# Nanobody mutations against a Salmonella pilus biosynthesis protein

The target is the toxin co-regulated pilus biosynthesis Q family protein of Salmonella enterica.

Target sequence: MSTPTPQLTGTPVKALSSGPEWKAAAGITLQESLTAWAEKADCPNGGHWIVIWQTPVDYLVEAPLTFRGSFESALDQVFDLYRPAEKRLYAEASRAQCLVSVTGRPVDR

Starting nanobody (numbered sequentially, without an antibody scheme): QVQLVESGGGLVQPGRSLRLSCAASGYISIVGKRAWYRQAPGKQRELVASINSDGIPYYADSVKGRFTISRDNGKNTVYLQMNSLKPEDTAVYYCNVGISDYWGQGTQVTVSS

This is the structural model for those sequences.
């Protein structure tokens, strides 16, 4: 590893994905980002997804975020990213209703 | 509200297999990464396997090669095929929906010689 310029030359994990890309720009909120993603996301039951934000908690995106995969997988990834946040966000999503409901606490069950 | 119901646990000899199921009760399709956790007495709950919305699985090192997670979105059900069971796999197994933090009540798996 003593060649003049050490660079990472391995195969990146991201190269395995060919799915759509979901971006959240710095300077917009998480709610705005997810709402925009949902409007572009086809729902298996027809139409597009709709996000219902049912908490006063929201976050400003501080640096650009990019996720790859289906809309549902992008939701998994962003909520995993924000899991350590001081006020955790939770979601319930339904393909039958094409709805994503975002809350500030786990659904009571 | 939605309830997750695990089934398929039981008492088996080492080396045998069990298949766990986790079905969502209610009318709402469950979306998001599904996971199996387990908790042995006196130990912390640990992730065993998960499967994301695109069907891509993850396995803890202790079960990799022996356990297989799969999902059937049409039935809103997640499965854990557990082969080559060892006494160390003895635990209550819980299913989980990550983005919602839904948990089932658990199903006991006991592997005893």
């Amino acid at each position: 590893m003593s060649t003049p310029t050490p660079q990472l030359t391995g195969t990146p994990v991201k190269a395995l994905s060919s799915g759509p890309e979901w971006k959240a720009a710095a300077g917009i909120t998480l709610q705005e980002s997810l709402t925009a993603w949902a409007e572009k996301a086809d729902c298996p039951n027809g139409g597009h997804w709709i996000v219902i934000w049912q908490t006063p908690v929201d976050y400003l995106v501080e640096a650009p975020l990019t996720f790859r995969g289906s809309f549902e997988s992008a939701l998994d990834q962003v909520f995993d990213l924000y899991r350590p946040a001081e006020k955790r966000l939770y979601a319930e999503a339904s393909r039958a209703q094409c709805l994503v409901s975002v809350t500030g606490r786990p659904v009571d069950r | 509200q939605v309830q997750l119901v695990e089934s398929g646990g039981g008492l088996v000899q080492p080396g045998r297999s069990l298949r766990l199921s986790c079905a969502a009760s209610g009318y709402i399709s469950i979306v998001g990464k599904r996971a199996w956790y387990r908790q042995a007495p006196g130990k912390q709950r640990e992730l065993v396997a998960s499967i994301n919305s695109d069907g891509i699985p993850y396995y803890a090192d202790s079960v990799k090669g022996r356990f297989t997670i799969s999902r059937d979105n049409g039935k809103n059900t997640v499965y854990l095929q557990m082969n080559s069971l060892k006494p160390e796999d003895t635990a209550v197994y819980y299913c989980n929906v990550g983005i919602s933090d839904y948990w089932g009540q658990g199903t006991q798996v006991t592997v005893s010689s």

None of these binders was made or tested, so all structures and binding effects are predictions.

## Step 1

The starting nanobody is the first reference. Its CDR1 Ser29 grazes target Ala93 and Arg95, and its CDR3 Asp101 rests on target Tyr90 and Pro106. What do Ser29Asp and Asp101Asn do together?

Prediction: The variant comes out ahead and becomes the reference. Asp29 forms a salt bridge with Arg95, while Asn101 keeps Tyr90 but leaves Pro106. Binder Ser100 loses one hydrogen bond to the target Ala91 backbone. The new charge pair plausibly helps, but this step cannot separate the mutations.

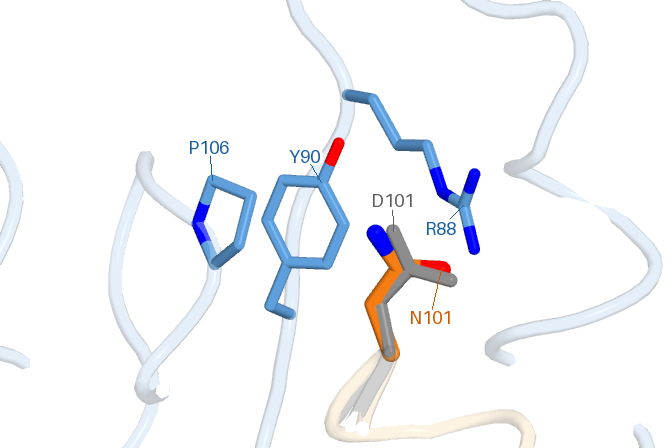
Asp101Asn near target Arg88, Tyr90 and Pro106, with the old side chain gray, the new one orange and target residues blue. Here and below, any dashes link polar atoms that lie close in one sampled model; the discussion ignores those that don't recur across predictions.

## Step 2

Ser100 in CDR3 pairs backbone to backbone with target Ala91. How does Ser100Gly fare?

Prediction: It falls far behind, so serine stays. The backbone bond survives and binder Ile56 reaches target Leu16, but the Asp29 salt bridge and binder Ser53's backbone bond to target Asp76 disappear. Glycine's flexibility may loosen the loop.

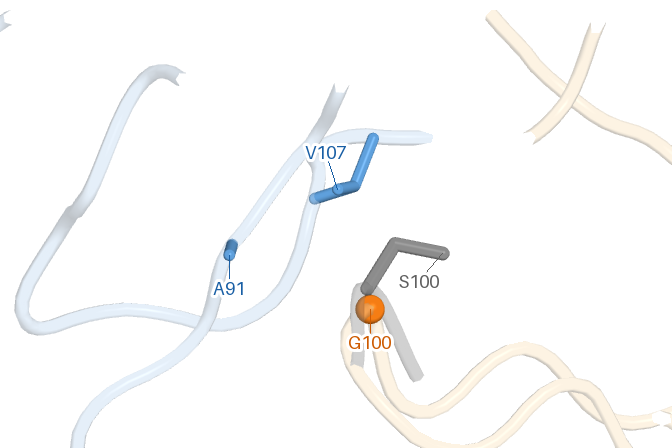
Ser100Gly beside target Ala91 and Val107.

## Step 3

Binder Asp29 lies against target Arg95 in a salt bridge. What follows from Asp29Asn?

Prediction: By the model, binding is much less likely, and Asp29 is kept. Asparagine still touches Arg95, but the salt bridge is gone and the binder shifts. The side chains are similar in size, so the negative charge is probably what matters.

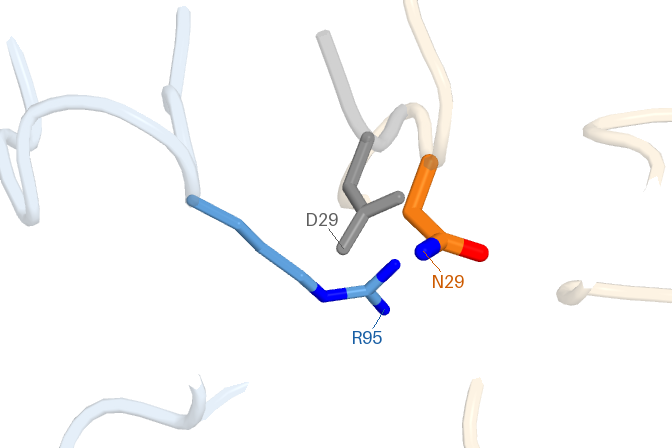
Asp29Asn by target Arg95, with the old binder overlaid on the new pose.

## Step 4

Ile99 in CDR3 contacts target Phe79 and Ala91, and shares a backbone hydrogen bond with Ala91. How does Ile99Leu compare?

Prediction: The two come out about level, and the reference is unchanged. Leucine keeps those contacts and adds target Leu75. Binder Asn101 reaches target Arg88, and binder Ser53 trades its hydrogen bonds to target Asp76 for one to Glu72, while the Asp29 salt bridge is lost. Gains and losses may cancel, with either aliphatic side chain suiting this hydrophobic patch.

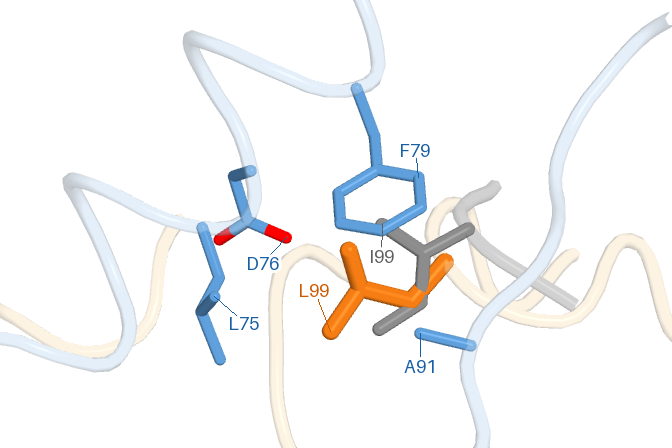
Ile99Leu among target Leu75, Asp76, Phe79 and Ala91.

## Step 5

In CDR2, Asn52 brushes target Ser73 and Asp76. Ser53 sits against target Glu72 and Ser73 and hydrogen-bonds to Asp76. What happens with Asn52Ser and Ser53Lys?

Prediction: The pair lands far behind and is dropped. The model finds no reliable placement for the binder. Lysine might be too long for this spot despite the nearby acids, though either mutation could be responsible.

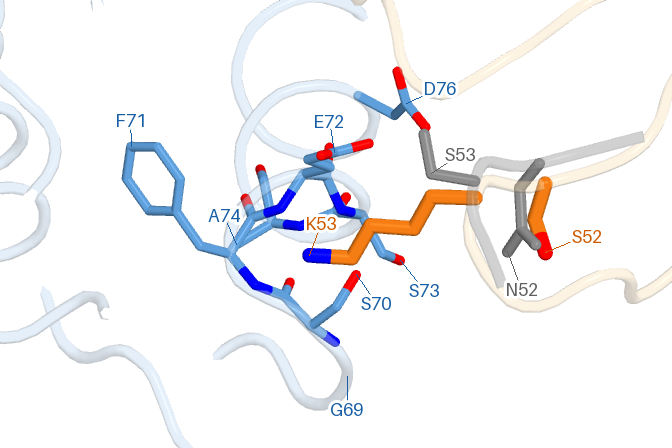
Asn52Ser and Ser53Lys overlaid on the reference pose, near target Glu72, Ser73 and Asp76.

## Step 6

Asn101 in CDR3 rests on target Tyr90. What is the effect of Asn101Trp?

Prediction: This variant is more likely to bind, by the model, and becomes the reference. Tryptophan keeps Tyr90 and adds target Arg83. Its broad aromatic ring probably suits both the tyrosine ring and the flat, positively charged end of the arginine.

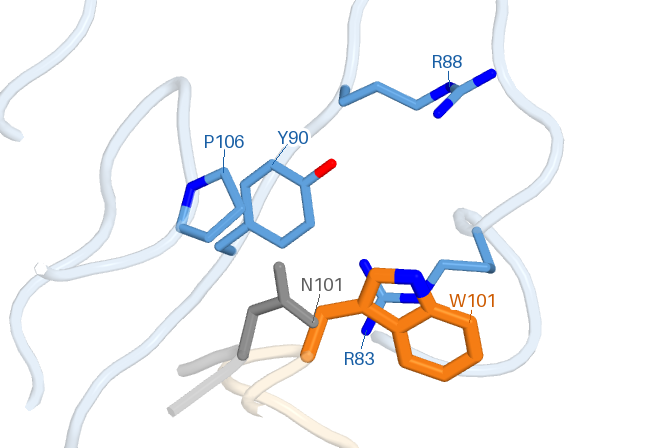
Asn101Trp with target Arg83, Arg88, Tyr90 and Pro106.

## Step 7

Gly32 in CDR1 makes only slight contact with target Asp76. Where does Gly32Arg leave the design?

Prediction: It trails by a wide margin, with no dependable pose, so glycine remains. Arginine could in principle pair with the aspartate, but there may be no room for it, or the loop may need a backbone shape that favors glycine.

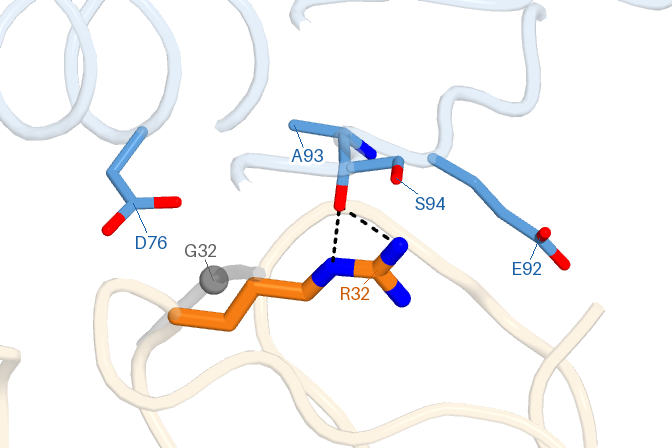
Gly32Arg near target Asp76, Glu92, Ala93 and Ser94.

## Step 8

Binder Gly32 skims target Asp76, and Ile56 in CDR2 skims target Lys14. How do Gly32Lys and Ile56Glu perform together?

Prediction: Binding becomes much less likely in the model, and neither is kept. Both offer a complementary charge, yet the binder's position is uncertain. Losing Gly32 could be enough, as in step 7, but the effect of Glu56 alone is unknown.

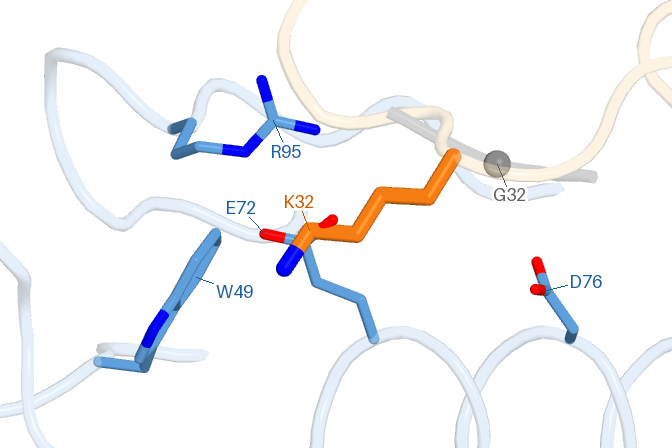
Gly32Lys overlaid on the reference pose, near target Trp49, Glu72, Asp76 and Arg95.

## Step 9

Val31 in CDR1 nestles among target Glu72, Ala93, Ser94 and Arg95. Binder Ser53 touches Glu72 and hydrogen-bonds to target Asp76. What comes of Val31Asn with Ser53Lys?

Prediction: The reference stays far ahead, and the variant has no convincing docking position. Asparagine may fill valine's niche poorly, or lysine may crowd the target helix. Lys53 also appears in step 5, but neither step isolates it.

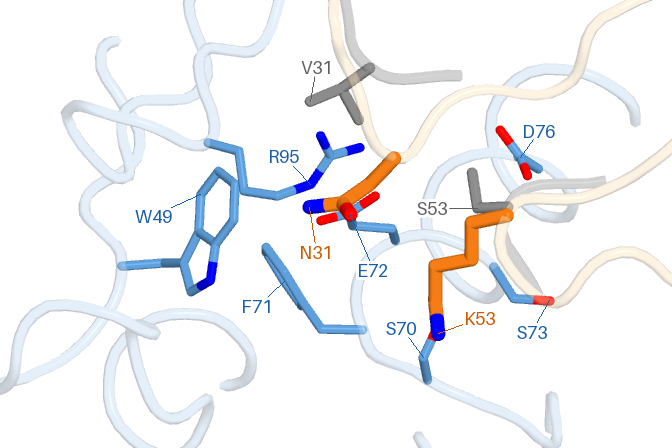
Val31Asn and Ser53Lys overlaid on the reference pose, around target Glu72, Ser73, Asp76 and Arg95.

## Step 10

Lys33 in CDR1 lies against target Asp76, bonds to it through its backbone, and forms a salt bridge with target Asp80. What does Lys33Leu do?

Prediction: It is far less likely to bind, by the model, and is discarded. No trustworthy pose emerges. Leucine cannot form the salt bridge, and a hydrophobic group probably sits badly beside these aspartates.

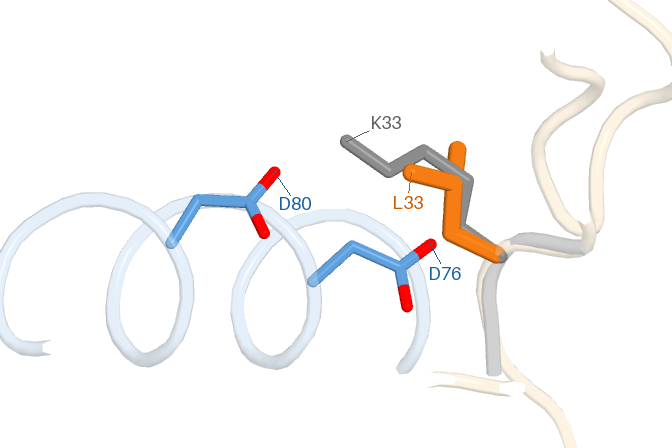
Lys33Leu overlaid on the reference pose, by target Asp76 and Asp80.

## Step 11

With binder Lys33 engaging target Asp76 and Asp80, how does Lys33Arg compare?

Prediction: Arginine comes out behind, so lysine stays. It makes the same contacts, salt bridge included, and these do not explain the drop. Positive charge seems to preserve the pose, while arginine's bulkier tip may fit less well.

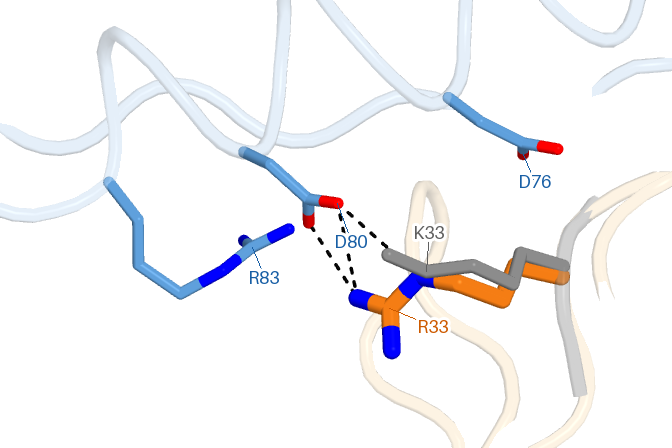
Lys33Arg with target Asp76, Asp80 and Arg83.

## Step 12

Binder Trp101 lies against target Arg83 and Tyr90. What is the result of Trp101Ile?

Prediction: The variant drops far behind and cannot be placed with confidence, so tryptophan is retained. Hydrophobicity alone appears insufficient. Aspartate and asparagine both allow a pose here, so isoleucine's branching near the backbone may hurt in addition to the loss of the ring.

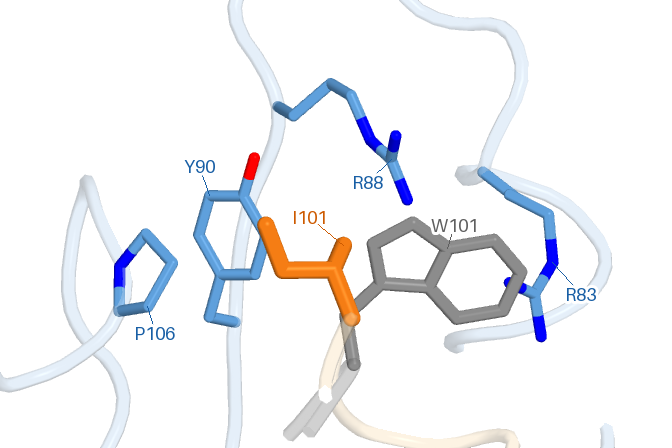
Trp101Ile near target Arg83, Arg88, Tyr90 and Pro106.

## Step 13

Binder Ser53 touches target Glu72 and hydrogen-bonds to target Asp76 through both backbone and side chain. How does Ser53Thr fare?

Prediction: The model rates it less likely to bind, and serine is kept. Threonine still touches Glu72 but loses the bonds to Asp76. Binder Asp54 loses its bond to the target Ser70 backbone, while binder Ile99 gains contact with Asp76. The extra methyl group may push CDR2 out of alignment.

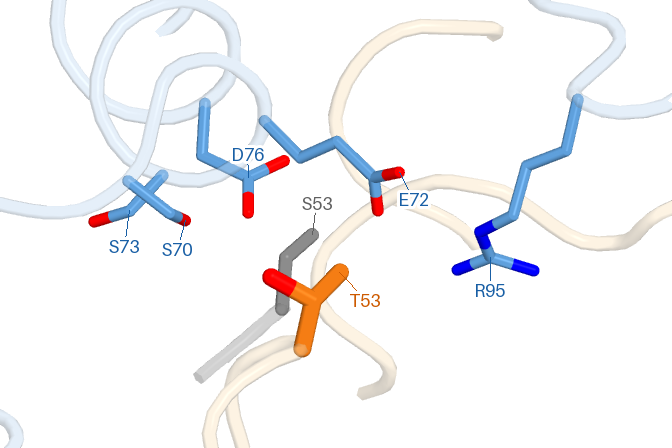
Ser53Thr among target Ser70, Glu72, Ser73 and Asp76.

## Step 14

In CDR3, Ile99 contacts target Phe79 and Ala91, and Tyr102 rests on target Val107. What happens with Ile99Tyr and Tyr102Met?

Prediction: Together they come out far behind and are set aside. Tyr99 keeps the old contacts and adds target Leu75 and Asp76, while Met102 finds no stable partner. Binder Trp101 reaches target Arg88, and binder Lys33 comes near the like charge of target Arg83. Crowding at 99, the lost contact at 102 or that repulsion could each contribute.

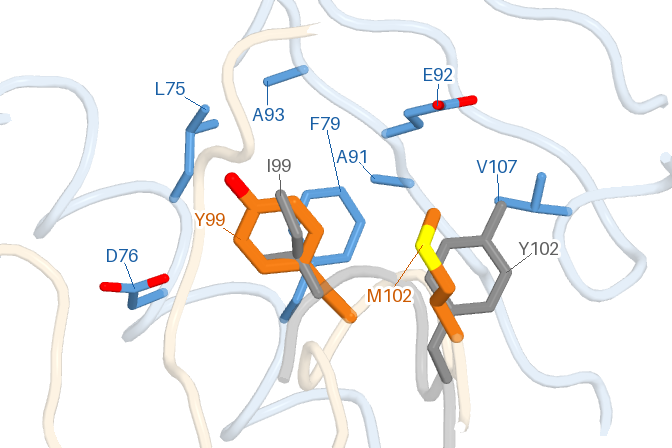
Ile99Tyr and Tyr102Met with target Leu75, Asp76, Phe79, Ala91 and Val107.

## Step 15

Asn52 in CDR2 only brushes target Ser73 and Asp76. What follows from Asn52Gln?

Prediction: Binding is much less likely, by the model, and Asn52 stays. The pose becomes uncertain, which such light contacts do not explain. Asparagine may help shape CDR2, a role that would also fit step 5.

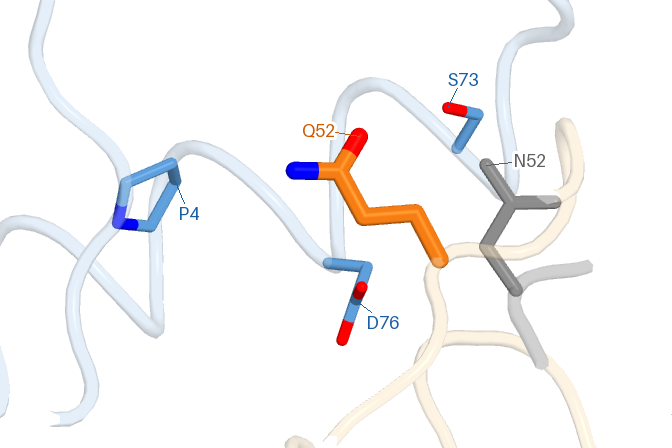
Asn52Gln near target Pro4, Ser73 and Asp76.

## Step 16

Binder Gly32 lies at the edge of target Asp76. What is the effect of Gly32Val?

Prediction: Valine finishes far behind, without a settled pose, and is not adopted. Charged and uncharged replacements fare alike here, suggesting a constraint of space or backbone geometry.

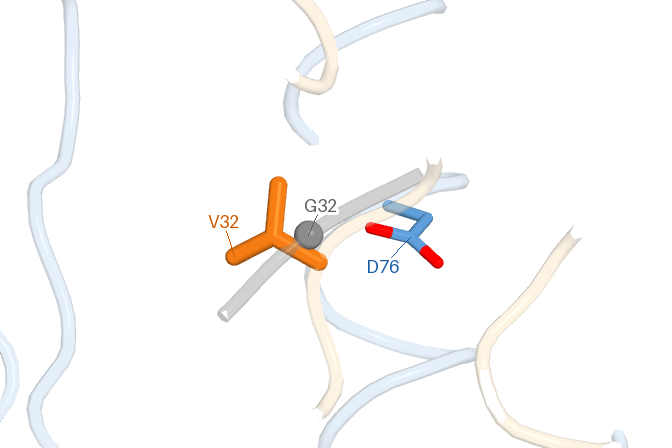
Gly32Val overlaid on the reference pose, beside target Asp76.

## Step 17

Binder Ser100 shares a backbone hydrogen bond with target Ala91. How does Ser100Asn compare?

Prediction: It falls behind the reference, which keeps serine. Asparagine's side chain bonds to the Ala91 backbone, but the backbone-to-backbone link is lost, and binder Ile99 gains contact with target Asp76. Serine may be small enough to permit the pairing while steadying the loop better than glycine.

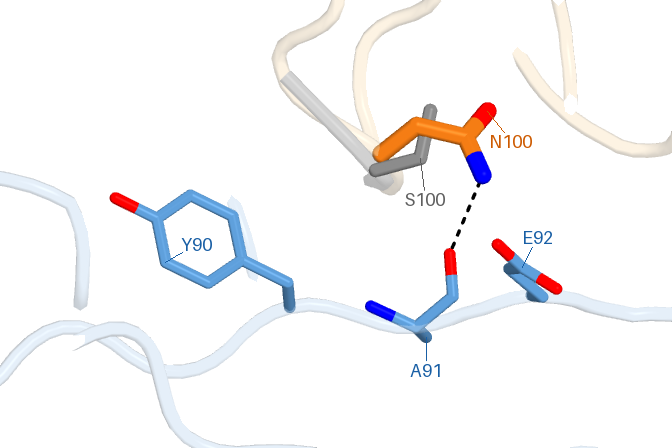
Ser100Asn alongside target Tyr90, Ala91 and Glu92.

## Step 18

Binder Val31 sits among target Glu72, Ala93, Ser94 and Arg95. What does Val31Arg do?

Prediction: The model finds it far less likely to bind and gives no credible pose, so valine remains. Arginine is probably too large for the niche and may be repelled by Arg95. Together with step 9, this suggests a preference for a compact nonpolar residue.

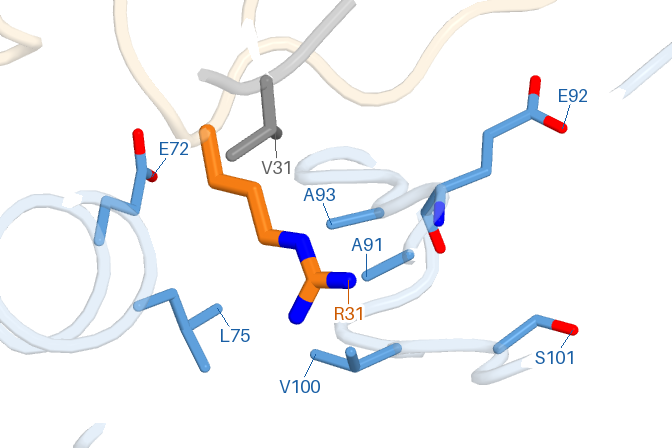
Val31Arg overlaid on the reference pose, near target Glu72, Leu75, Glu92 and Ala93.

## The final design and what the target favors

The best design is the reference from step 6, carrying Ser29Asp and Asp101Trp relative to the start. It comes out far ahead of the starting nanobody in the prediction, with a moderately confident interface.

Final sequence: QVQLVESGGGLVQPGRSLRLSCAASGYIDIVGKRAWYRQAPGKQRELVASINSDGIPYYADSVKGRFTISRDNGKNTVYLQMNSLKPEDTAVYYCNVGISWYWGQGTQVTVSS

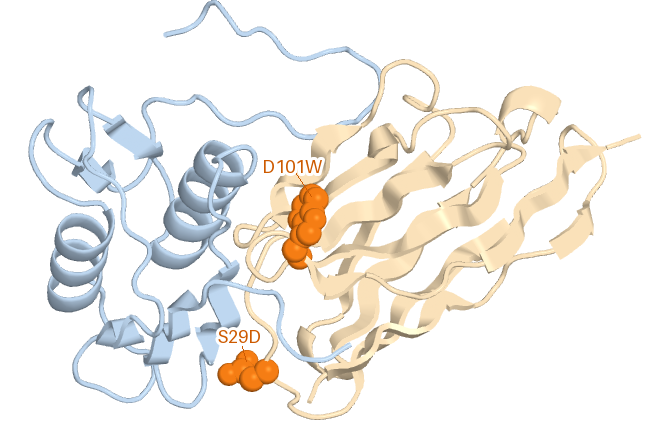
The final complex, with the target pale blue, the binder pale orange and the side chains that differ from the start as orange spheres.

In CDR1, the predictions favor a negative charge at 29 for target Arg95, a compact valine at 31 and glycine at 32. At 33 they favor lysine, even over arginine, to engage target Asp76 and Asp80. In CDR2 they favor keeping Asn52 and a small serine at 53 to bond with Asp76. Binder Asp54, never varied, hydrogen-bonds to target Ser70.

In CDR3, they favor isoleucine or leucine at 99 against target Phe79, serine at 100 for backbone pairing with target Ala91, and tryptophan at 101 against target Arg83 and Tyr90. Binder Gly98 adds a backbone bond to Arg83, and binder Tyr102 covers target Val107, though neither is tested alone.

The predictions argue against extra bulk at 31, 32 and 53, removing the charges at 29 and 33, and glycine or asparagine at 100. A light contact is no assurance that a position is free to change, and an opposite charge nearby seems useful only where the side chain also fits.